Editing a nanobody against the NIP7 PUA domain

The target is the PUA domain of rat 60S ribosome subunit biogenesis protein NIP7 homolog.

Target sequence: KYKVWIKPGAEQSFLYGNHVLKSGLGRITENTSQYQGVVVYSMADVPLGFGVAAKSTQDCRKVDPMAIVVFHQADIG

Starting nanobody, numbered sequentially along the chain: QVQLVESGGALVQPGGSLRLSCAASGFTSPPNALRWYRQAPGKEREWVAGMAAFNGYTSYEDSVKGRFTISRDDARNTVYLQMNSLKPEDTAVYYCNVNTPLEYWGQGTQVTVSS

Folding the sequences together gives this model.
């Protein structure tokens, strides 16, 4: 139900098991709470894997570009 | 044990340059990002510069863009901050920060820009 879309520059990093940084965040579903399970998509709506929101939707706007916003759980790789 | 050790802080005149170093050791997992923060007397610690570990993408706080450059030497596990055109408002303790899922901080190095 809750989703995160990541920018093209962040896809390879995620697929290598890295967490998603604010600079790589494209979109996040409204009202995603901190520690909510999310499905991680490319900006082209291709499912890449699963993660946990490290920040709420609102807090994602406040953090520095290098803050972790999604913890990696699993990926299609 | 995870350690971050900053060095290179000094007293410099306005317009001067410094290069800060952050030697990293003891990490069992690769970092997600490498960051520099600073804290001036009486102020909150603020983010200055960062680099995504995977691809080297860099980002800077607006007031330091064009003057500061973050870089790294993977062979030495060292992160640098090259600071040019220093101003009195750059006076602060500069901290190296690394995030994995956990955040790790160095002890800080004092930079003073004064006549």
């Amino acid at each position: 139900k809750y989703k995160v879309w990541i920018k093209p520059g962040a896809e390879q990093s995620f697929l290598y098991g890295n967490h998603v940084l604010k600079s790589g965040l494209g979109r996040i579903t409204e009202n995603t709470s901190q520690y909510q399970g999310v499905v991680v998509y490319s900006m082209a709506d291709v499912p890449l894997g699963f993660g946990v929101a490290a920040k709420s939707t609102q807090d994602c706007r406040k953090v520095d570009p290098m803050a972790i916003v999604v913890f990696h759980q699993a990926d299609i790789g | 044990q995870v350690q971050l050790v900053e060095s290179g802080g000094a007293l410099v005149q306005p317009g001067g340059s410094l290069r800060l170093s952050c030697a990293a050791s003891g990490f069992t997992s690769p970092p997600n990002a490498l960051r520099w923060y600073r804290q001036a007397p009486g102020k909150e610690r603020e983010w200055v510069a960062g680099m995504a570990a995977f691809n080297g993408y860099t980002s800077y706080e607006d007031s330091v863009k064009g003057r500061f450059t973050i870089s790294r030497d993977d062979a030495r596990n060292t992160v640098y901050l090259q600071m040019n055109s220093l101003k009195p408002e750059d006076t602060a303790v500069y901290y190296c920060n690394v995030n994995t899922p956990l955040e790790y901080w160095g002890q800080g190095t004092q930079v003073t820009v004064s006549s």

Every structure and binding effect described here is predicted by computation rather than measured.

If the nanobody edits Ala33 to Trp and Arg35 to His were the only differences from the starting design, would binding remain the same?

Prediction: No, it would decrease sharply. In CDR1, Ala33 rests against the target's Leu21 and Met66, while Arg35 touches Met66 and forms a salt bridge with target Asp64. The variant cannot be placed reliably. Tryptophan may be too large, and the shorter, mostly neutral histidine is a poor substitute in a salt bridge. The starting sequence remains the working design.

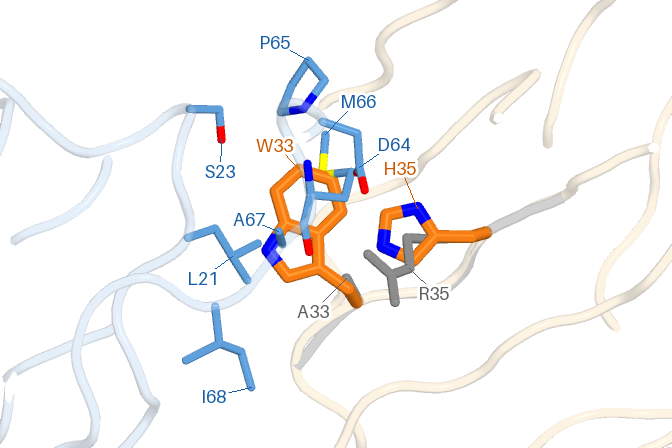
Ala33 to Trp and Arg35 to His are overlaid on the earlier pose, with old side chains gray, new ones orange and target residues, including Leu21, Asp64 and Met66, blue. Here and below, any dashes link polar atoms that lie close in one sampled model; some don't hold up in repeat predictions, and the text doesn't count them.

Would ordering Ala33 to Leu with Phe54 to Tyr give me a better binder than I have now?

Prediction: No, a much worse binder. Phe54 in CDR2 lies against the target's helical residues Gln12, Ser13 and Tyr16. With no trustworthy model of the new complex, crowding at position 33 and an awkward hydroxyl at 54 are both possible causes. Neither edit is kept.

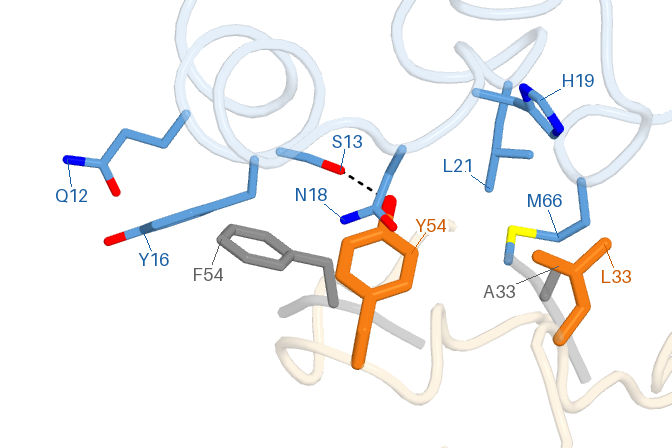
Phe54 to Tyr and Ala33 to Leu appear with target Gln12, Tyr16, Leu21 and Met66.

In which direction do Gly50 to Leu, Tyr57 to Ile and Thr100 to Ser shift affinity?

Prediction: Downward; affinity likely drops steeply. Gly50 only grazes target Met66, Tyr57 leans on target Ser23 and Met66, and Thr100 in CDR3 brushes target His19 and Ile68. No convincing binding arrangement emerges, perhaps because leucine needs room that glycine does not. The working design stands.

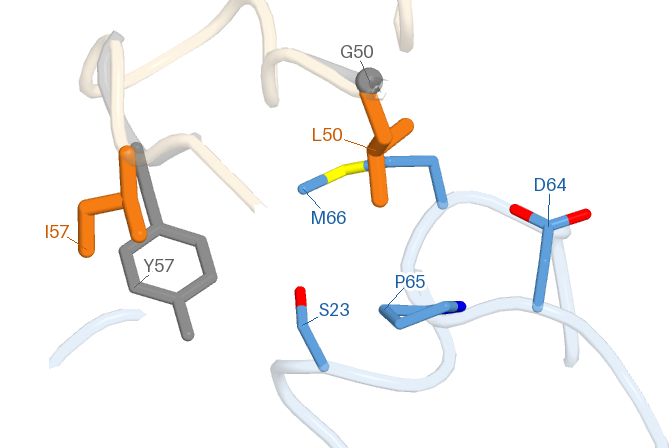
Gly50 to Leu and Tyr57 to Ile are overlaid near target Ser23 and Met66.

Is the variant with Asn32 to Leu, Ala52 to Leu and Phe54 to Leu an improvement on the working design?

Prediction: No, a large step backward. Asn32 hydrogen bonds to the backbone of target His19 and touches target Ile68, while Ala52 skims target Leu21 and Met66. The leucines remove a polar group, add bulk and replace the ring facing the target helix. The variant's placement is uncertain, no single edit can be blamed, and all are dropped.

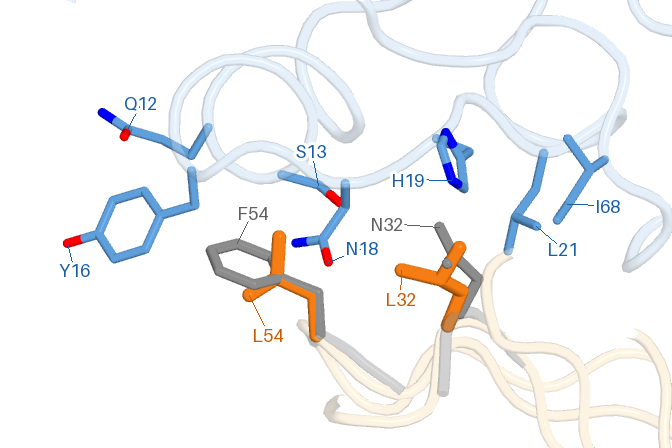
Asn32 to Leu and Phe54 to Leu are overlaid near target Tyr16, His19 and Ile68.

Where does the variant with Ala33 to Ser and Ser59 to Arg land relative to the working design?

Prediction: Above it. Ser33 keeps alanine's contacts with target Leu21 and Met66 and adds a hydrogen bond to the Met66 backbone. Arg59 in CDR2 still touches target Pro65, and its longer side chain also reaches Met66. Elsewhere, the binder's Pro101 picks up target His19, Tyr57 loses its packing against Met66, and Asn99 loses its hydrogen bond to that residue's backbone. The exchange appears favorable, though either edit could be responsible. Both enter the working design.

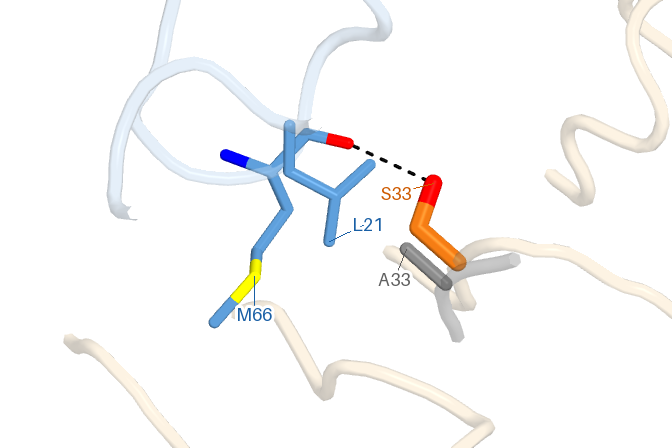
Ala33 to Ser appears with target Leu21 and Met66.

If Ser33 to Trp, Phe54 to Val and Pro101 to Glu were the only changes, would binding remain the same?

Prediction: No, it would decrease greatly. Tryptophan removes the hydroxyl that bonds to target Met66, valine offers the target helix less surface, and glutamate puts a charge where Pro101 meets target His19 and Phe71. Any of these could explain why the variant finds no dependable fit. All are discarded.

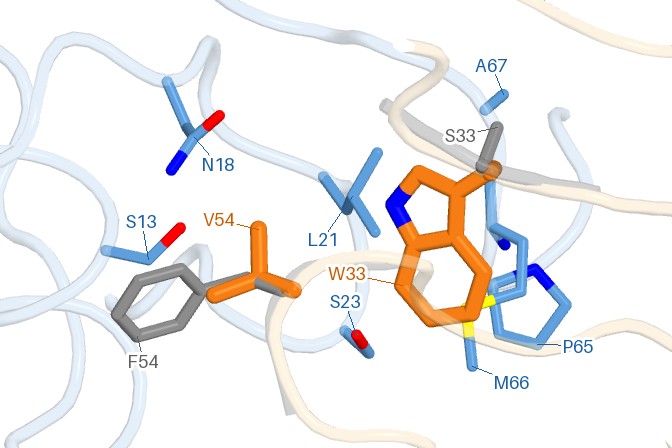
Ser33 to Trp and Phe54 to Val are overlaid near target Ser13, Leu21 and Met66.

Would ordering Gly50 to Pro, Asn99 to Asp and Pro101 to Gly give me a better binder?

Prediction: No, a far worse one. Asn99 sits against target Ile68, an unwelcoming neighbor for a charge. Proline may also strain the backbone at 50, and glycine may loosen CDR3 beside target Phe71. The modelled complex is too uncertain to separate these ideas, and the working design is unchanged.

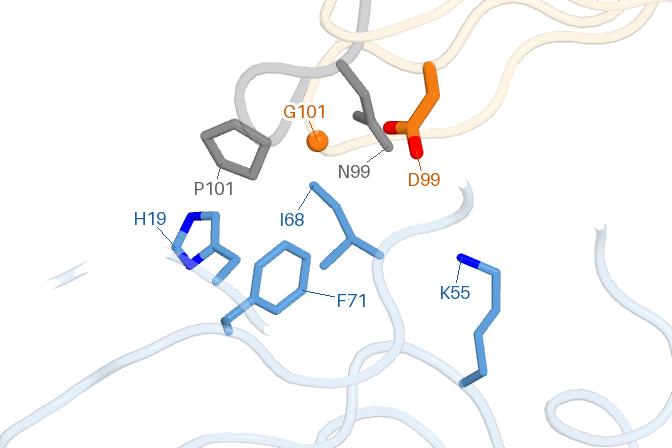
Pro101 to Gly and Asn99 to Asp appear with target His19, Ile68 and Phe71.

Which way does affinity move with Arg35 to Leu, Ala52 to Tyr and Arg59 to Lys?

Prediction: Downward, and likely a long way. All three original residues touch target Met66. Leucine cannot replace Arg35's salt bridge to target Asp64, and tyrosine may not fit where alanine does. Lysine is the mildest change, but without a reliable structure its part is unknown. Nothing carries forward from this round.

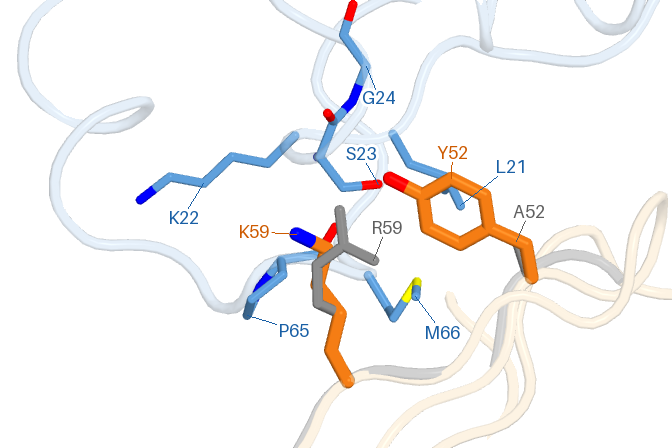
Ala52 to Tyr and Arg59 to Lys are overlaid near target Leu21, Pro65 and Met66.

Is Tyr57 to Asp with Pro101 to Ile an improvement on the working design?

Prediction: No, roughly equal. Position 57 only brushes target Met66 as either tyrosine or aspartate, which may explain its tolerance. Ile101 keeps proline's nonpolar contact with target Phe71 but gives up target His19. The pair is not adopted in this round.

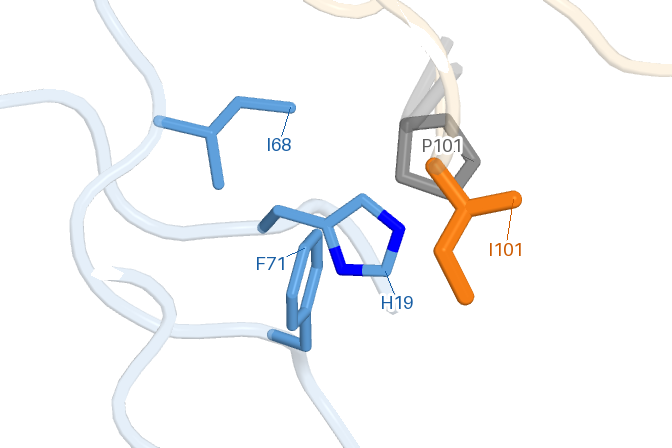
Pro101 to Ile appears with target His19, Ile68 and Phe71.

Where does the combination of Asn32 to Ser, Tyr57 to Asp and Pro101 to Ile land relative to the working design?

Prediction: Above it. Asp57 and Ile101 behave as in the previous round, so the gain points to Ser32, at least in their company. Serine stays against target Ile68 but loses asparagine's packing and backbone hydrogen bond with target His19, and the binder's Phe54 loses target Gln12. These losses do not explain the improvement. All three edits join the working design.

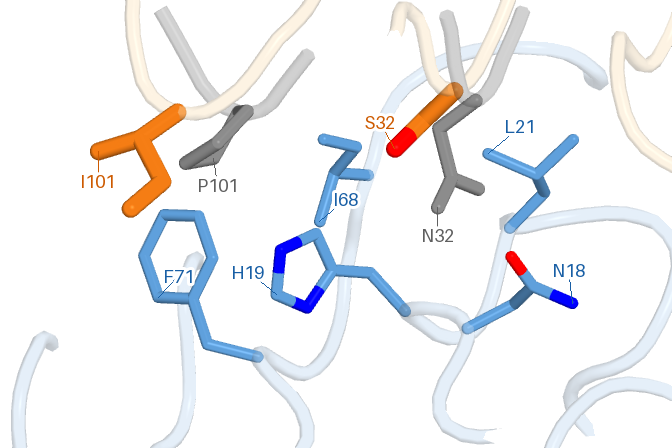
Asn32 to Ser and Pro101 to Ile appear with target His19, Ile68 and Phe71.

If only Ser33 to Ile and Arg35 to Tyr were changed, would binding hold steady?

Prediction: No, it would fall substantially. Isoleucine cannot make serine's hydrogen bond to target Met66, and tyrosine has no positive charge for target Asp64. The variant has no well-defined position on the target, plausibly because both polar links to this loop are gone. The edits are left behind.

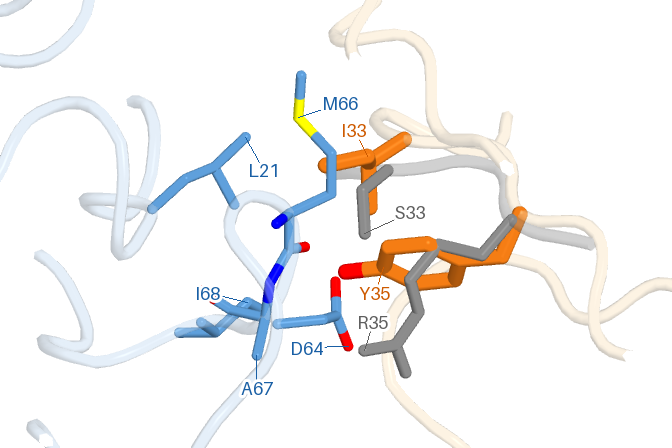
Arg35 to Tyr and Ser33 to Ile are overlaid near target Leu21, Asp64 and Met66.

Would ordering Asn55 to Asp with Asn99 to Leu give me a better binder than I have now?

Prediction: Yes, a better binder. Leu99 keeps asparagine's contact with target Ile68 and extends to target Ala67, a sensible match of nonpolar side chains. Asn55 in CDR2 has no consistent partner, and Asp55 only grazes target Gly9. The binder's Phe54 regains target Gln12, while Ser33 loses target Leu21. Leucine offers the clearer explanation, but its effect is not isolated. Both edits are kept.

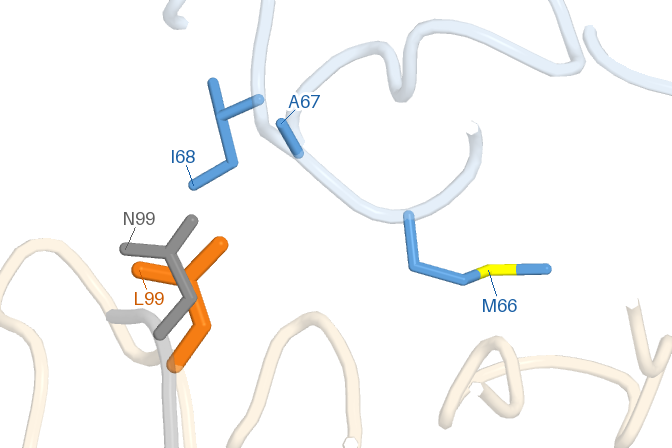
Asn99 to Leu appears with target Met66, Ala67 and Ile68.

In which direction do Gly50 to Asp and Leu99 to Met shift affinity?

Prediction: Downward; affinity likely drops heavily. Methionine is still nonpolar, though it may fit target Ala67 and Ile68 less neatly. Aspartate adds bulk and charge near target Met66. As with leucine and proline at 50, no credible complex results, which suggests that glycine matters, although each replacement has companion edits. The working design stays.

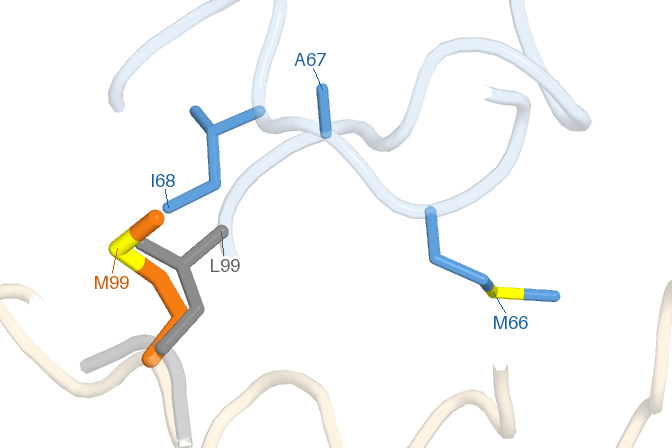
Leu99 to Met is overlaid near target Met66, Ala67 and Ile68.

Do Ser33 to Ala, Arg59 to Ser and Leu99 to Asn together improve on the working design?

Prediction: No, they are a big step backward. Ala33 regains target Leu21 but loses the hydrogen bond to target Met66. Ser59 reaches only target Pro65. Asn99 recovers its hydrogen bond to the Met66 backbone but gives up target Ala67. The loop seems better served by serine, arginine and leucine as a set, and those remain in place.

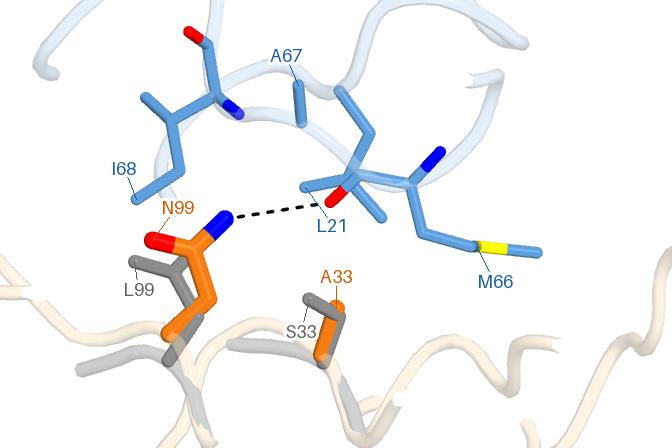
Leu99 to Asn and Ser33 to Ala appear with target Leu21, Met66, Ala67 and Ile68.

Where does the variant with Ser32 to Asn and Ala52 to Ser land relative to the working design?

Prediction: Far below it. Asn32 touches target Ile68 without recovering its hydrogen bond to target His19. Ala52 now nestles against target Met66, whereas the more polar Ser52 only skims that residue and target Leu21. The binder's Phe54 also loses target Gln12. The result fits the earlier preference for Ser32, though looser packing at 52 may contribute. Neither edit is retained.

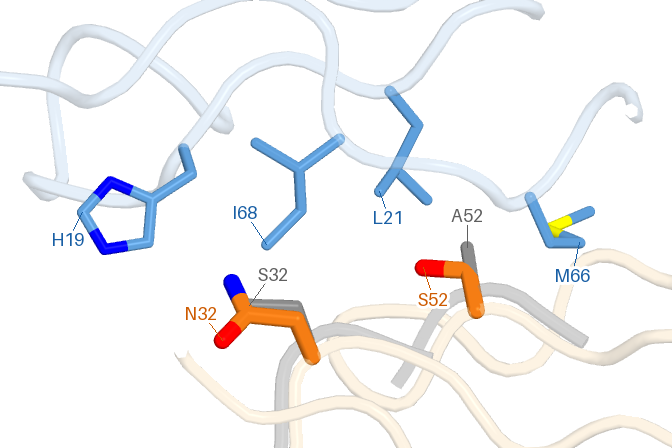
Ser32 to Asn and Ala52 to Ser appear with target His19, Leu21, Met66 and Ile68.

If Ser33 to Ile and Thr58 to Lys were the only differences, would binding remain the same?

Prediction: No, it would decrease markedly. Thr58 has only a glancing contact with target Met66, while Ser33 hydrogen bonds to its backbone. Like every variant with a bulky residue at 33, this one cannot be positioned with confidence. Crowding is a reasonable inference, though lysine may share the blame. Both edits are dropped.

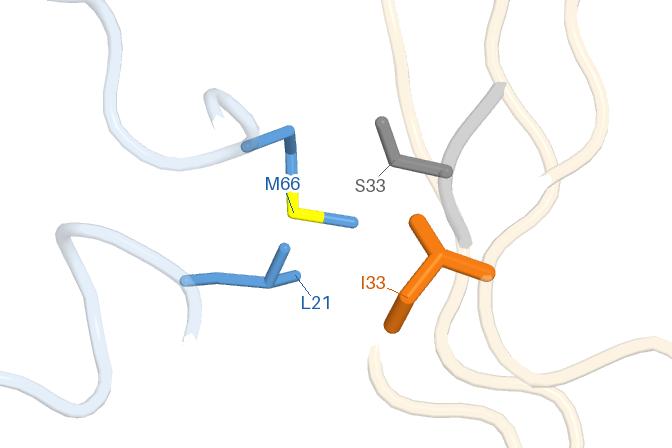
Ser33 to Ile appears with target Leu21 and Met66.

The best design overall carries Asn32 to Ser, Ala33 to Ser, Asn55 to Asp, Tyr57 to Asp, Ser59 to Arg, Asn99 to Leu and Pro101 to Ile. It is predicted to bind far better than the start, and its interface is modelled with confidence.

Final sequence: QVQLVESGGALVQPGGSLRLSCAASGFTSPPSSLRWYRQAPGKEREWVAGMAAFDGDTRYEDSVKGRFTISRDDARNTVYLQMNSLKPEDTAVYYCNVLTILEYWGQGTQVTVSS

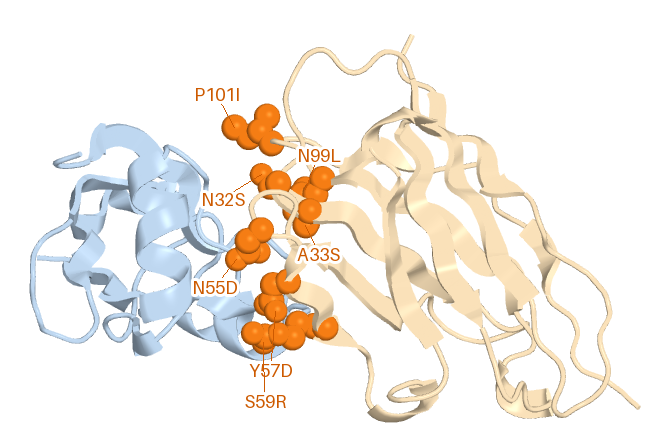
The whole final complex shows the target in pale blue and the binder in pale orange, with side chains that differ from the start as orange spheres.

The predictions favor a binder built around the target loop from Asp64 to Ile68. Target Asp64 takes a salt bridge from Arg35 and a hydrogen bond from framework Tyr37, while framework Trp47 covers it and target Pro65; neither framework residue is tested by an edit. Around target Met66, the favored binder residues are a small hydrogen bond donor at 33, glycine at 50, alanine at 52 and a long arginine at 59. A small serine at 32 and a nonpolar leucine at 99 meet target Ile68. On the flanks, the binder's aromatic Phe54 lies against the target helix, and either proline or isoleucine at 101 suits target Phe71.

The predictions disfavor bulk at binder positions 33 and 52, replacement of Arg35, Gly50 or Phe54, and acidic residues at 99 or 101. Those warnings all come from combined edits, and they are best supported at 33, 35 and 50, where different substitutions repeatedly accompany a large predicted loss.